# Exploring a nanobody interface with a GIY-YIG domain

Let us begin with a glutamate. It sat on a strand of our target, a GIY-YIG domain-containing protein, where a cluster of serines from a 125-residue nanobody gathered to hydrogen-bond with it. All the structures and binding effects we will follow were computed, and none was measured.

The target sequence: MSYFTYILRCSDDSFYTGSTNDIEKRLHEHNNLKSGAHYTKIRRPVELVYHEVFETMSEARKREYVIKQLTRKEKMILIEDCET

The starting nanobody: QVQLVESGGGVVQPGRSLRLSCAASGSIIHFLLMGWYRQAPGKQRELVASISNSGSRTNYADSVKGRFTISRDNSKNTMYLQMNSLKPEDTAVYYCYAKGGYYVYYGGREKYDYWGQGTQVTVSS

Structure prediction before any mutation:
Amino acid sequence: MSYFTYILRCSDDSFYTGSTNDIEKRLHEHNNLKSGAHYTKIRRPVELVYHEVFETMSEARKREYVIKQLTRKEKMILIEDCET
Amino acid sequence: QVQLVESGGGVVQPGRSLRLSCAASGSIIHFLLMGWYRQAPGKQRELVASISNSGSRTNYADSVKGRFTISRDNSKNTMYLQMNSLKPEDTAVYYCYAKGGYYVYYGGREKYDYWGQGTQVTVSS
């Protein structure tokens, strides 16, 4: 079973960090459904710009907490590394 | 493991068009970036075009701007390169590329990318 920690870029160019066991379903929820997060629902559309895959949900949630503590500049460093 | 398979290459005269397709064996919704690279004989592989996860951002090499258009259809798990006004200089093997993400192990993380096998495009009179 794969678990994901991810970063979304929102319509206002802000970032949202989350974790999930189904990245495709969760991205659909963020963009289209009531079950999306309030932050992303009012900033649609959102785009997946970063993710990491873990073997356990506990690891993914710990990483989510760490990423949420990062500054915007630090998040952009993560994202730019993936974009190249 | 996802496989990428290019199609649509061939031999055409200058000024004509080709459309390349890159079909994935699985979902492409999680790919952070997809793109096309090309390599001509005796030259280094170069980026031709790239497209973000949602398609909202695209990038093109200067040599193809205005002639080539990259797109992706996540519902069909396919990326495309529309190549118009082809020139002999466009002759190359074209490769599909996708940036997958990171797989995390204790002690580190590994970036993994996917490459297609390539399709030949030859533009000659």
């Amino acid at each position: 079973m794969s678990y994901f920690t991810y970063i979304l870029r929102c319509s206002d160019d802000s970032f949202y960090t989350g974790s999930t066991n189904d990245i495709e379903k969760r991205l659909h929820e963020h963009n289209n459904l009531k079950s999306g997060a309030h932050y992303t629902k009012i900033r649609r559309p959102v785009e997946l710009v970063y993710h990491e895959v873990f073997e356990t949900m506990s690891e993914a949630r710990k990483r989510e907490y760490v990423i949420k503590q990062l500054t915007r500049k630090e998040k952009m460093i993560l994202i730019e590394d993936c974009e190249t | 493991q996802v496989q990428l398979v290019e199609s649509g290459g061939g031999v055409v005269q200058p000024g004509r068009s080709l459309r390349l397709s890159c079909a994935a064996s699985g979902s492409i919704i999680h790919f952070l970036l997809m793109g096309w690279y090309r390599q001509a004989p005796g030259k280094q592989r170069e980026l031709v075009a790239s497209i973000s996860n949602s398609g909202s951002r695209t990038n093109y090499a200067d040599s193809v701007k205005g002639r080539f258009t990259i797109s992706r259809d996540n519902s069909k798990n396919t990326m495309y390169l529309q190549m118009n006004s082809l020139k002999p200089e466009d002759t190359a093997v074209y490769y599909c590329y996708a940036k997958g993400g990171y797989y995390v192990y204790y002690g580190g993380r590994e970036k993994y990318d996917y490459w297609g096998q390539g399709t030949q495009v030859t533009v000659s009179s």

Numbering runs sequentially along each chain and follows no antibody scheme. The glutamate was the target's E47, and the serines belonged to the binder's CDR2 loop. CDR1 lay against the target's L48 to H51 and a neighboring helix, while CDR3 paired its backbone with the target's V53 and reached across to D81 and C82.

At each step, a script mutated the parent sequence, meaning the best design so far. Every mutation was in the binder.

## Step 1: G101D

The G101D variant lost a great deal of predicted affinity. This CDR3 glycine had only grazed the target's H51, and the variant could not be placed reliably. Perhaps the loop needed glycine's flexibility, or a negative charge was unwelcome on this acidic face.

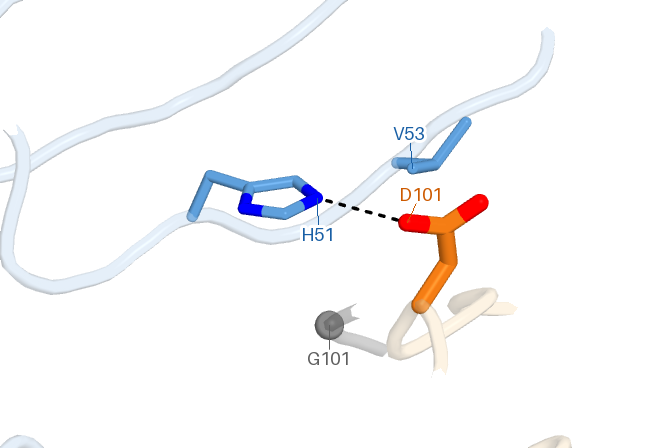
G101D beside the target's H51 and V53, with the old side chain gray, the new one orange and target residues blue. Throughout, dashed lines are the polar contacts of just the one model drawn; only those that persist from model to model count as bonds in the text.

## Step 2: R57I

R57I was likely a setback, according to the prediction. The CDR2 arginine had formed a salt bridge with the target's E83, despite lying near the target's positive R9. Isoleucine cannot form that bridge, a plausible cost, though no dependable complex emerged to check it against.

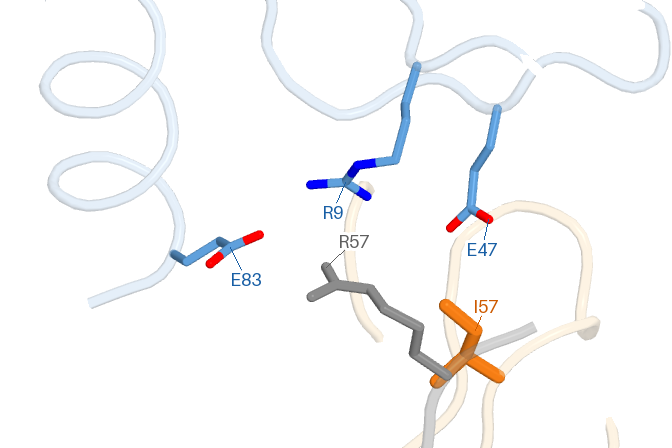
R57I with the target's R9, E47 and E83.

## Step 3: Y102L

With Y102L in place, the binder was predicted to bind more loosely. The CDR3 tyrosine had rested on the target's Y50, E52 and C82. Leucine no longer reached C82, and the binder's R109 lost its hydrogen bond to Y50. New hydrogen bonds to the target's backbone, at H51 and D81, apparently could not make up for the missing ring.

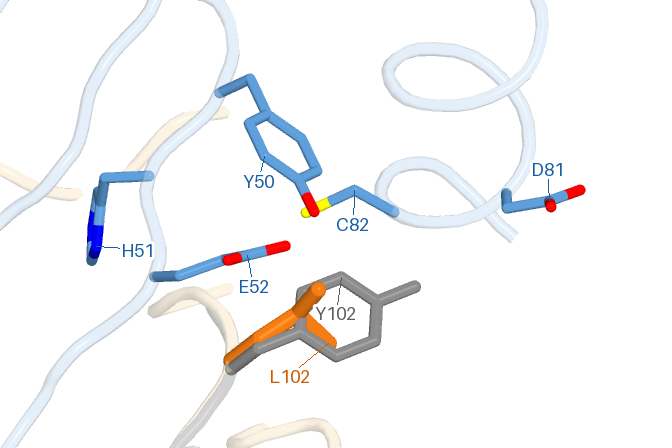
Y102L among the target's Y50, H51, E52, D81 and C82.

## Step 4: G55D

In the modelling, G55D looked like a far worse binder than the parent sequence. This CDR2 glycine had brushed the target's E47, and no trustworthy arrangement was found with aspartate. Repulsion between neighboring carboxylates was one possible cause, and strain in the loop another.

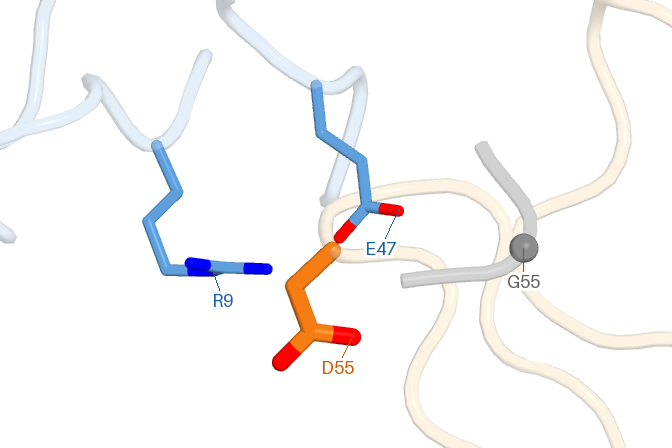
G55D laid onto the parent's pose, near the target's R9 and E47.

## Step 5: I29P/V104T/R109K

Had I29P/V104T/R109K been adopted, the target was expected to be held far more weakly. In CDR1, I29 had touched the target's E24 and L27. In CDR3, V104 had lain against the target's E52 and F54, while R109 bonded to its Y50, E52 and D81. The variant had no convincing placement, and we could not assign the damage to any single mutation.

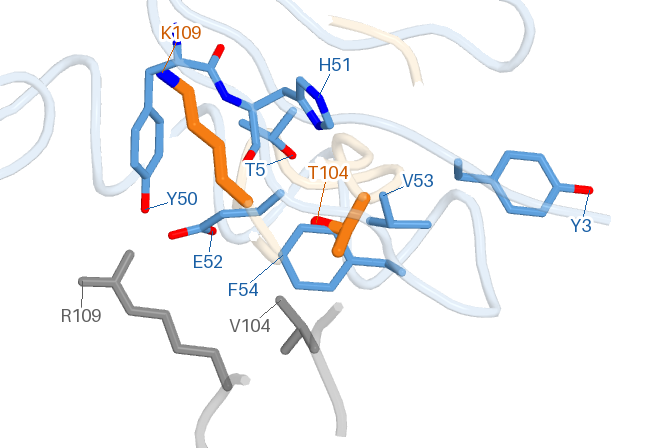
R109K and V104T laid onto the parent's pose, along the target's Y50 to F54.

## Step 6: H30Y/S54N/G108S

The H30Y/S54N/G108S variant gained predicted affinity and became the parent sequence. In CDR1, tyrosine kept the backbone hydrogen bond to the target's H51 and added packing against its F4 and I23. In CDR2, N54 still bonded to the target's E47, though no longer through its backbone, and CDR3 position 108 had no lasting contact before or after. The new hydrophobic packing was an attractive explanation, but H30Y was never tested alone.

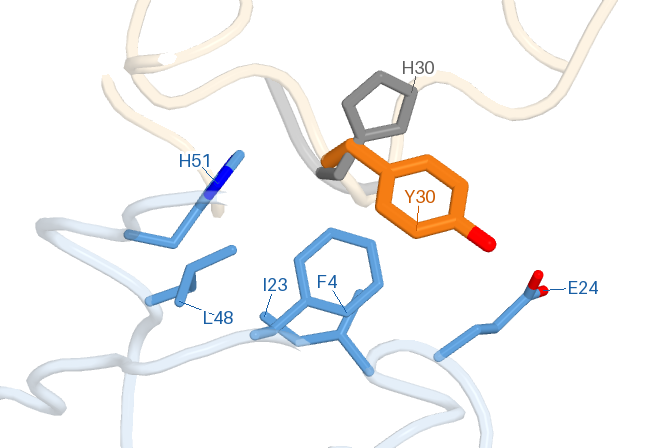
H30Y with the target's F4, I23, E24, L48 and H51.

## Step 7: R109N

R109N was computed to be a likely setback. In the new parent, this CDR3 arginine hydrogen-bonded to the target's Y50 and formed a salt bridge with its E52. Asparagine managed only a hydrogen bond to E52. Reach and positive charge seemed worth having here, even with the target's R63 nearby.

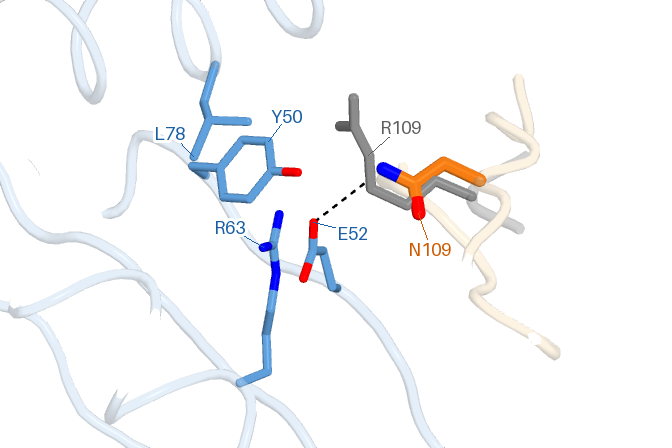
R109N with the target's Y50, E52, R63 and L78.

## Step 8: N53M

Once N53M was introduced, the modelled binder bound more loosely. Methionine preserved this CDR2 position's packing against the target's E47 and L48, but its backbone no longer bonded to E47. The binder's Y30 also lost its backbone bond to the target's H51, suggesting that the longer side chain disturbed how the loops sat.

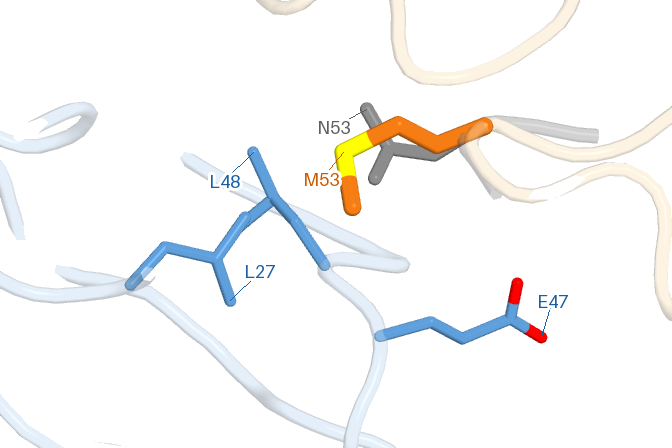
N53M beside the target's L27, E47 and L48.

## Step 9: S27H/L32Y/N59T

By prediction, S27H/L32Y/N59T looked much worse than the parent sequence. S27 in CDR1 had scarcely met the target, and N59 in CDR2 had no persistent contact. L32 in CDR1, however, had nestled against the target's L48 to H51 and C82. Tyrosine may have been too bulky there, but with several mutations and no reliable complex, that remained a guess.

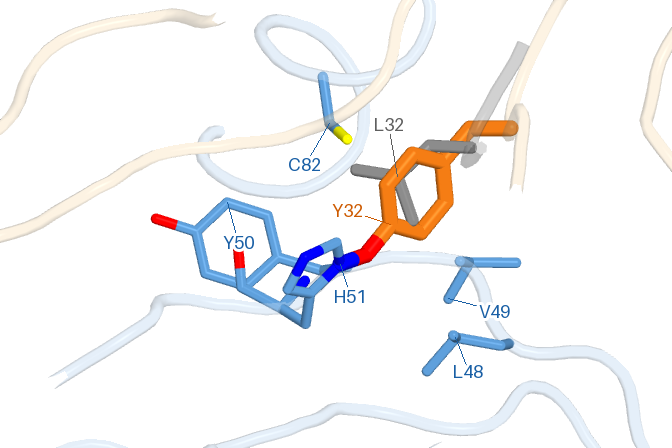
L32Y against the target's L48 to H51 and C82.

## Step 10: I29K

Had I29K been kept, the predicted hold on the target would have been weaker. The CDR1 isoleucine had contacted both E24 and L27 on a target helix, whereas lysine touched only E24 and formed no salt bridge. It apparently gave up hydrophobic contact without profiting from the opposite charge.

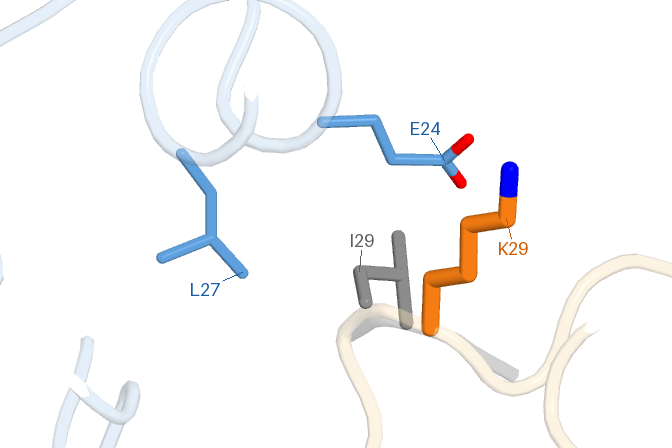
I29K beside the target's E24 and L27.

## Step 11: Y112T

The Y112T variant gained computed affinity and became the next parent sequence. The CDR3 tyrosine had leaned on the target's H51 and V53, yet threonine made no stable contact, and the binder's L32 also lost touch with the target's C82. Meanwhile, the binder's K111 gained a hydrogen bond to the backbone of the target's D81. Removing the ring may have let the loop settle, but the contacts did not clearly explain the gain.

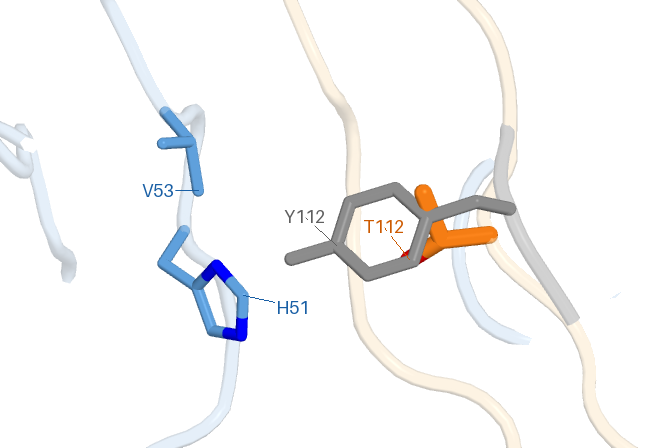
Y112T with the target's H51 and V53.

## Step 12: G100W

G100W was likely a setback for predicted binding. Tryptophan retained this CDR3 position's backbone bond to the target's H51 and added packing against its F4, H51 and V53, while the binder's K111 lost its new bond. Notice that more contact did not mean a better design. The ring may have imposed a cost on the loop's shape.

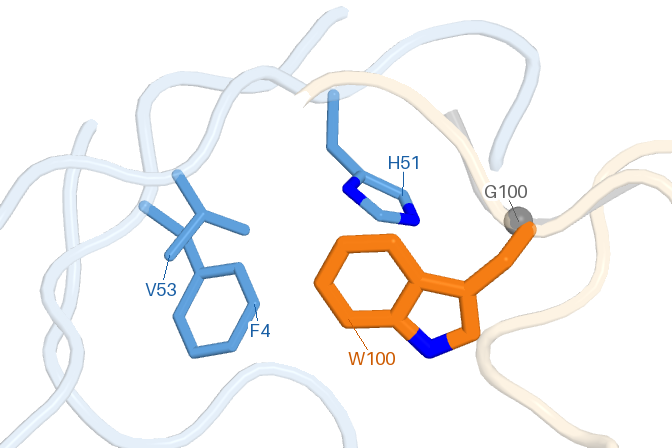
G100W with the target's F4, H51 and V53.

## Step 13: L32P

With L32P in place, the binder was predicted to bind more tightly, and this became the parent sequence. Proline stayed against the target's L48 and V49, left Y50 and H51, and picked up C82. In CDR2, N53 gained a hydrogen bond to the backbone of the target's L48, and R57 gained packing on the target's R9 and a salt bridge with its D13. The binder's Y30 and K111 lost hydrogen bonds, but a compact, rigid residue in CDR1 may have helped CDR2 seat itself.

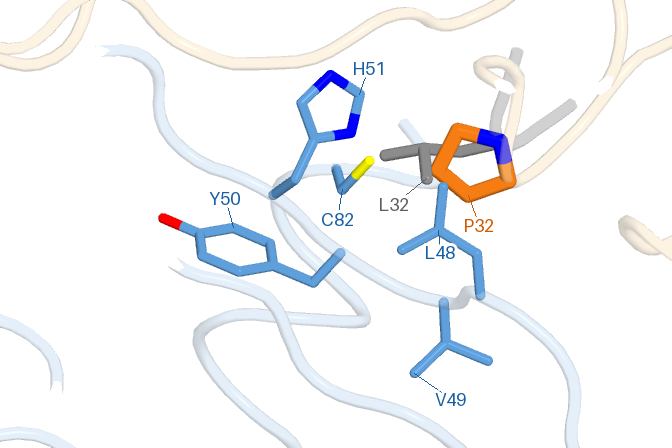
L32P against the target's L48 to H51 and C82.

## Step 14: N53S

The modelled N53S variant looked like a worse binder than the parent sequence. Serine kept the hydrogen bonds to the target's E47 and L48, and even added a side-chain bond to E47, but no longer packed against either. The binder's I29 also slipped off the target's L27. Together with N53M, this suggested that the position needed both asparagine's polarity and its size.

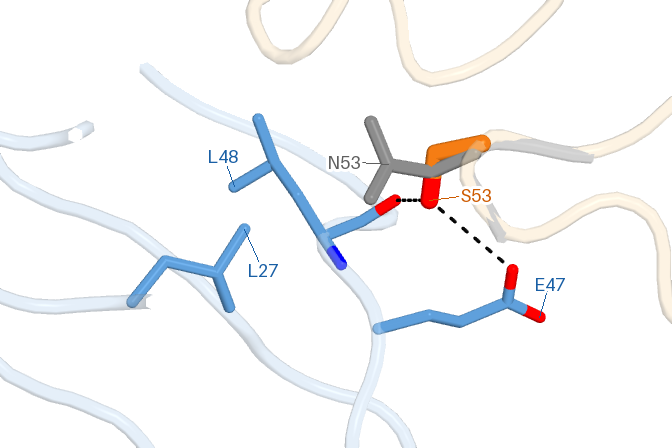
N53S beside the target's L27, E47 and L48.

## Step 15: L33N

Had L33N been adopted, the target was expected to be held about equally tightly. Both side chains at this CDR1 position rested against the target's E83, so that contact seemed not to require a hydrophobic residue. The binder's Y102 and R109 lost their bonds to the target's D81 without evident penalty. The parent sequence kept its leucine.

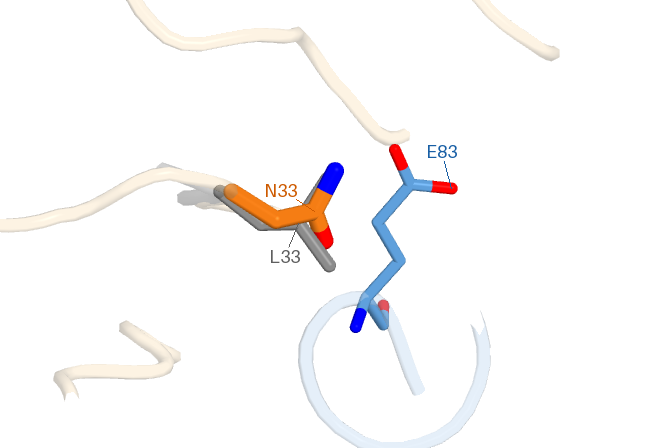
L33N beside the target's E83.

## Step 16: P32G

The P32G variant lost predicted affinity. Glycine only skimmed the target's L48 and V49 and missed C82, and the binder's R109 lost its salt bridge to the target's D81. Proline's advantage over leucine was therefore probably more than smallness, since glycine offered neither packing surface nor rigidity.

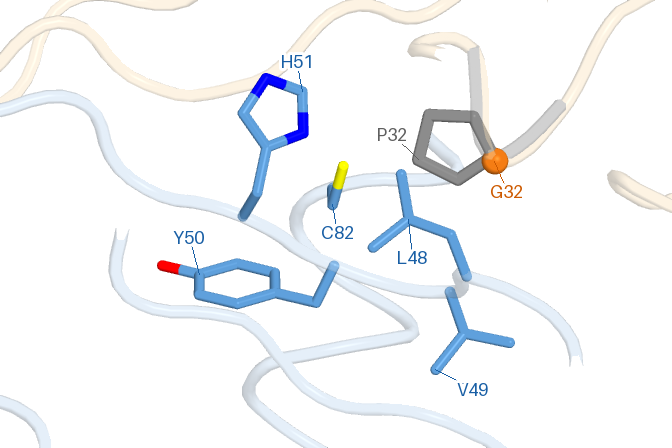
P32G with the target's L48 to H51 and C82.

## Step 17: N53S/G101N/Y103V

N53S/G101N/Y103V was predicted to be a large setback. S53 again gave up packing in CDR2. In CDR3, N101 pressed against the target's Y50 and H51, bonding to H51 through its side chain where glycine had used its backbone, and V103 kept contact with the target's V53. Elsewhere, the binder's P32, S56 and Y102 lost contacts with the target's L48, E47 and D81, respectively. N53S alone had cost less, so the CDR3 mutations probably added to the harm, though we could not separate them.

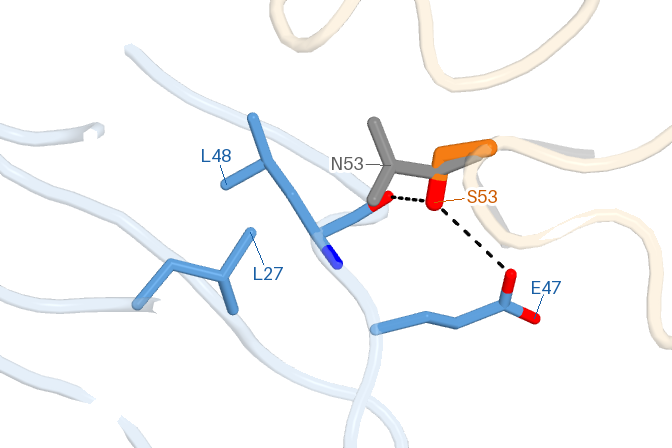
N53S in the combined variant, with the target's L27, E47 and L48.

## The resulting design: H30Y/L32P/S54N/G108S/Y112T

The best design carried the mutations from steps 6, 11 and 13. It was predicted to bind far better than the starting nanobody, with a confidently modelled interface.

The final sequence: QVQLVESGGGVVQPGRSLRLSCAASGSIIYFPLMGWYRQAPGKQRELVASISNNGSRTNYADSVKGRFTISRDNSKNTMYLQMNSLKPEDTAVYYCYAKGGYYVYYGSREKTDYWGQGTQVTVSS

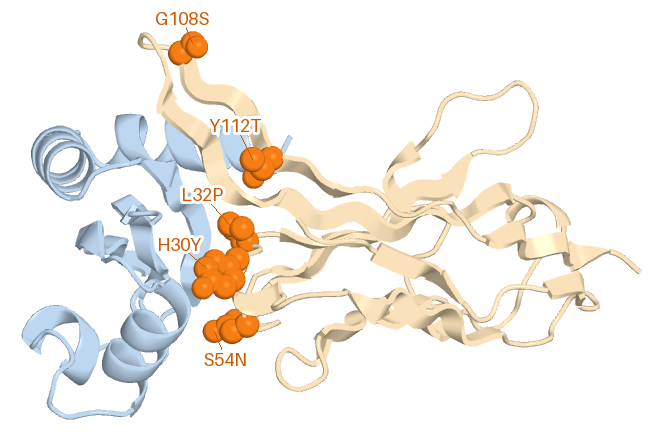
The whole final complex, with the target pale blue, the binder pale orange and side chains that differ from the start as orange spheres.

So what did this target want? The predictions favored a binder that followed the target's strand from E47 to F54 and reached the helices beside it. At E47, that meant neutral, polar CDR2 residues: S52, N53, N54 and S56, with asparagine at 53 supplying both packing and hydrogen bonds. In CDR1, they favored hydrophobic I29 against the target's L27 and compact, rigid P32 against its L48, V49 and C82. The binder's aromatic Y30 covered the target's F4 and I23, although its own contribution was never isolated.

In CDR3, the predictions favored tyrosine at 102, pairing with the target's backbone at H51 and V53 while reaching C82. They also favored arginines at binder positions 57 and 109, within range of the target's acidic residues, and threonine over tyrosine at 112.

They disfavored aspartate in place of the binder's glycines at 55 and 101, tryptophan at 100, lysine at 29 and the loss of the side chain at 32. Those glycines looked dispensable from their sparse contacts, yet every variant that replaced G55, G100 or G101 was predicted to bind less well.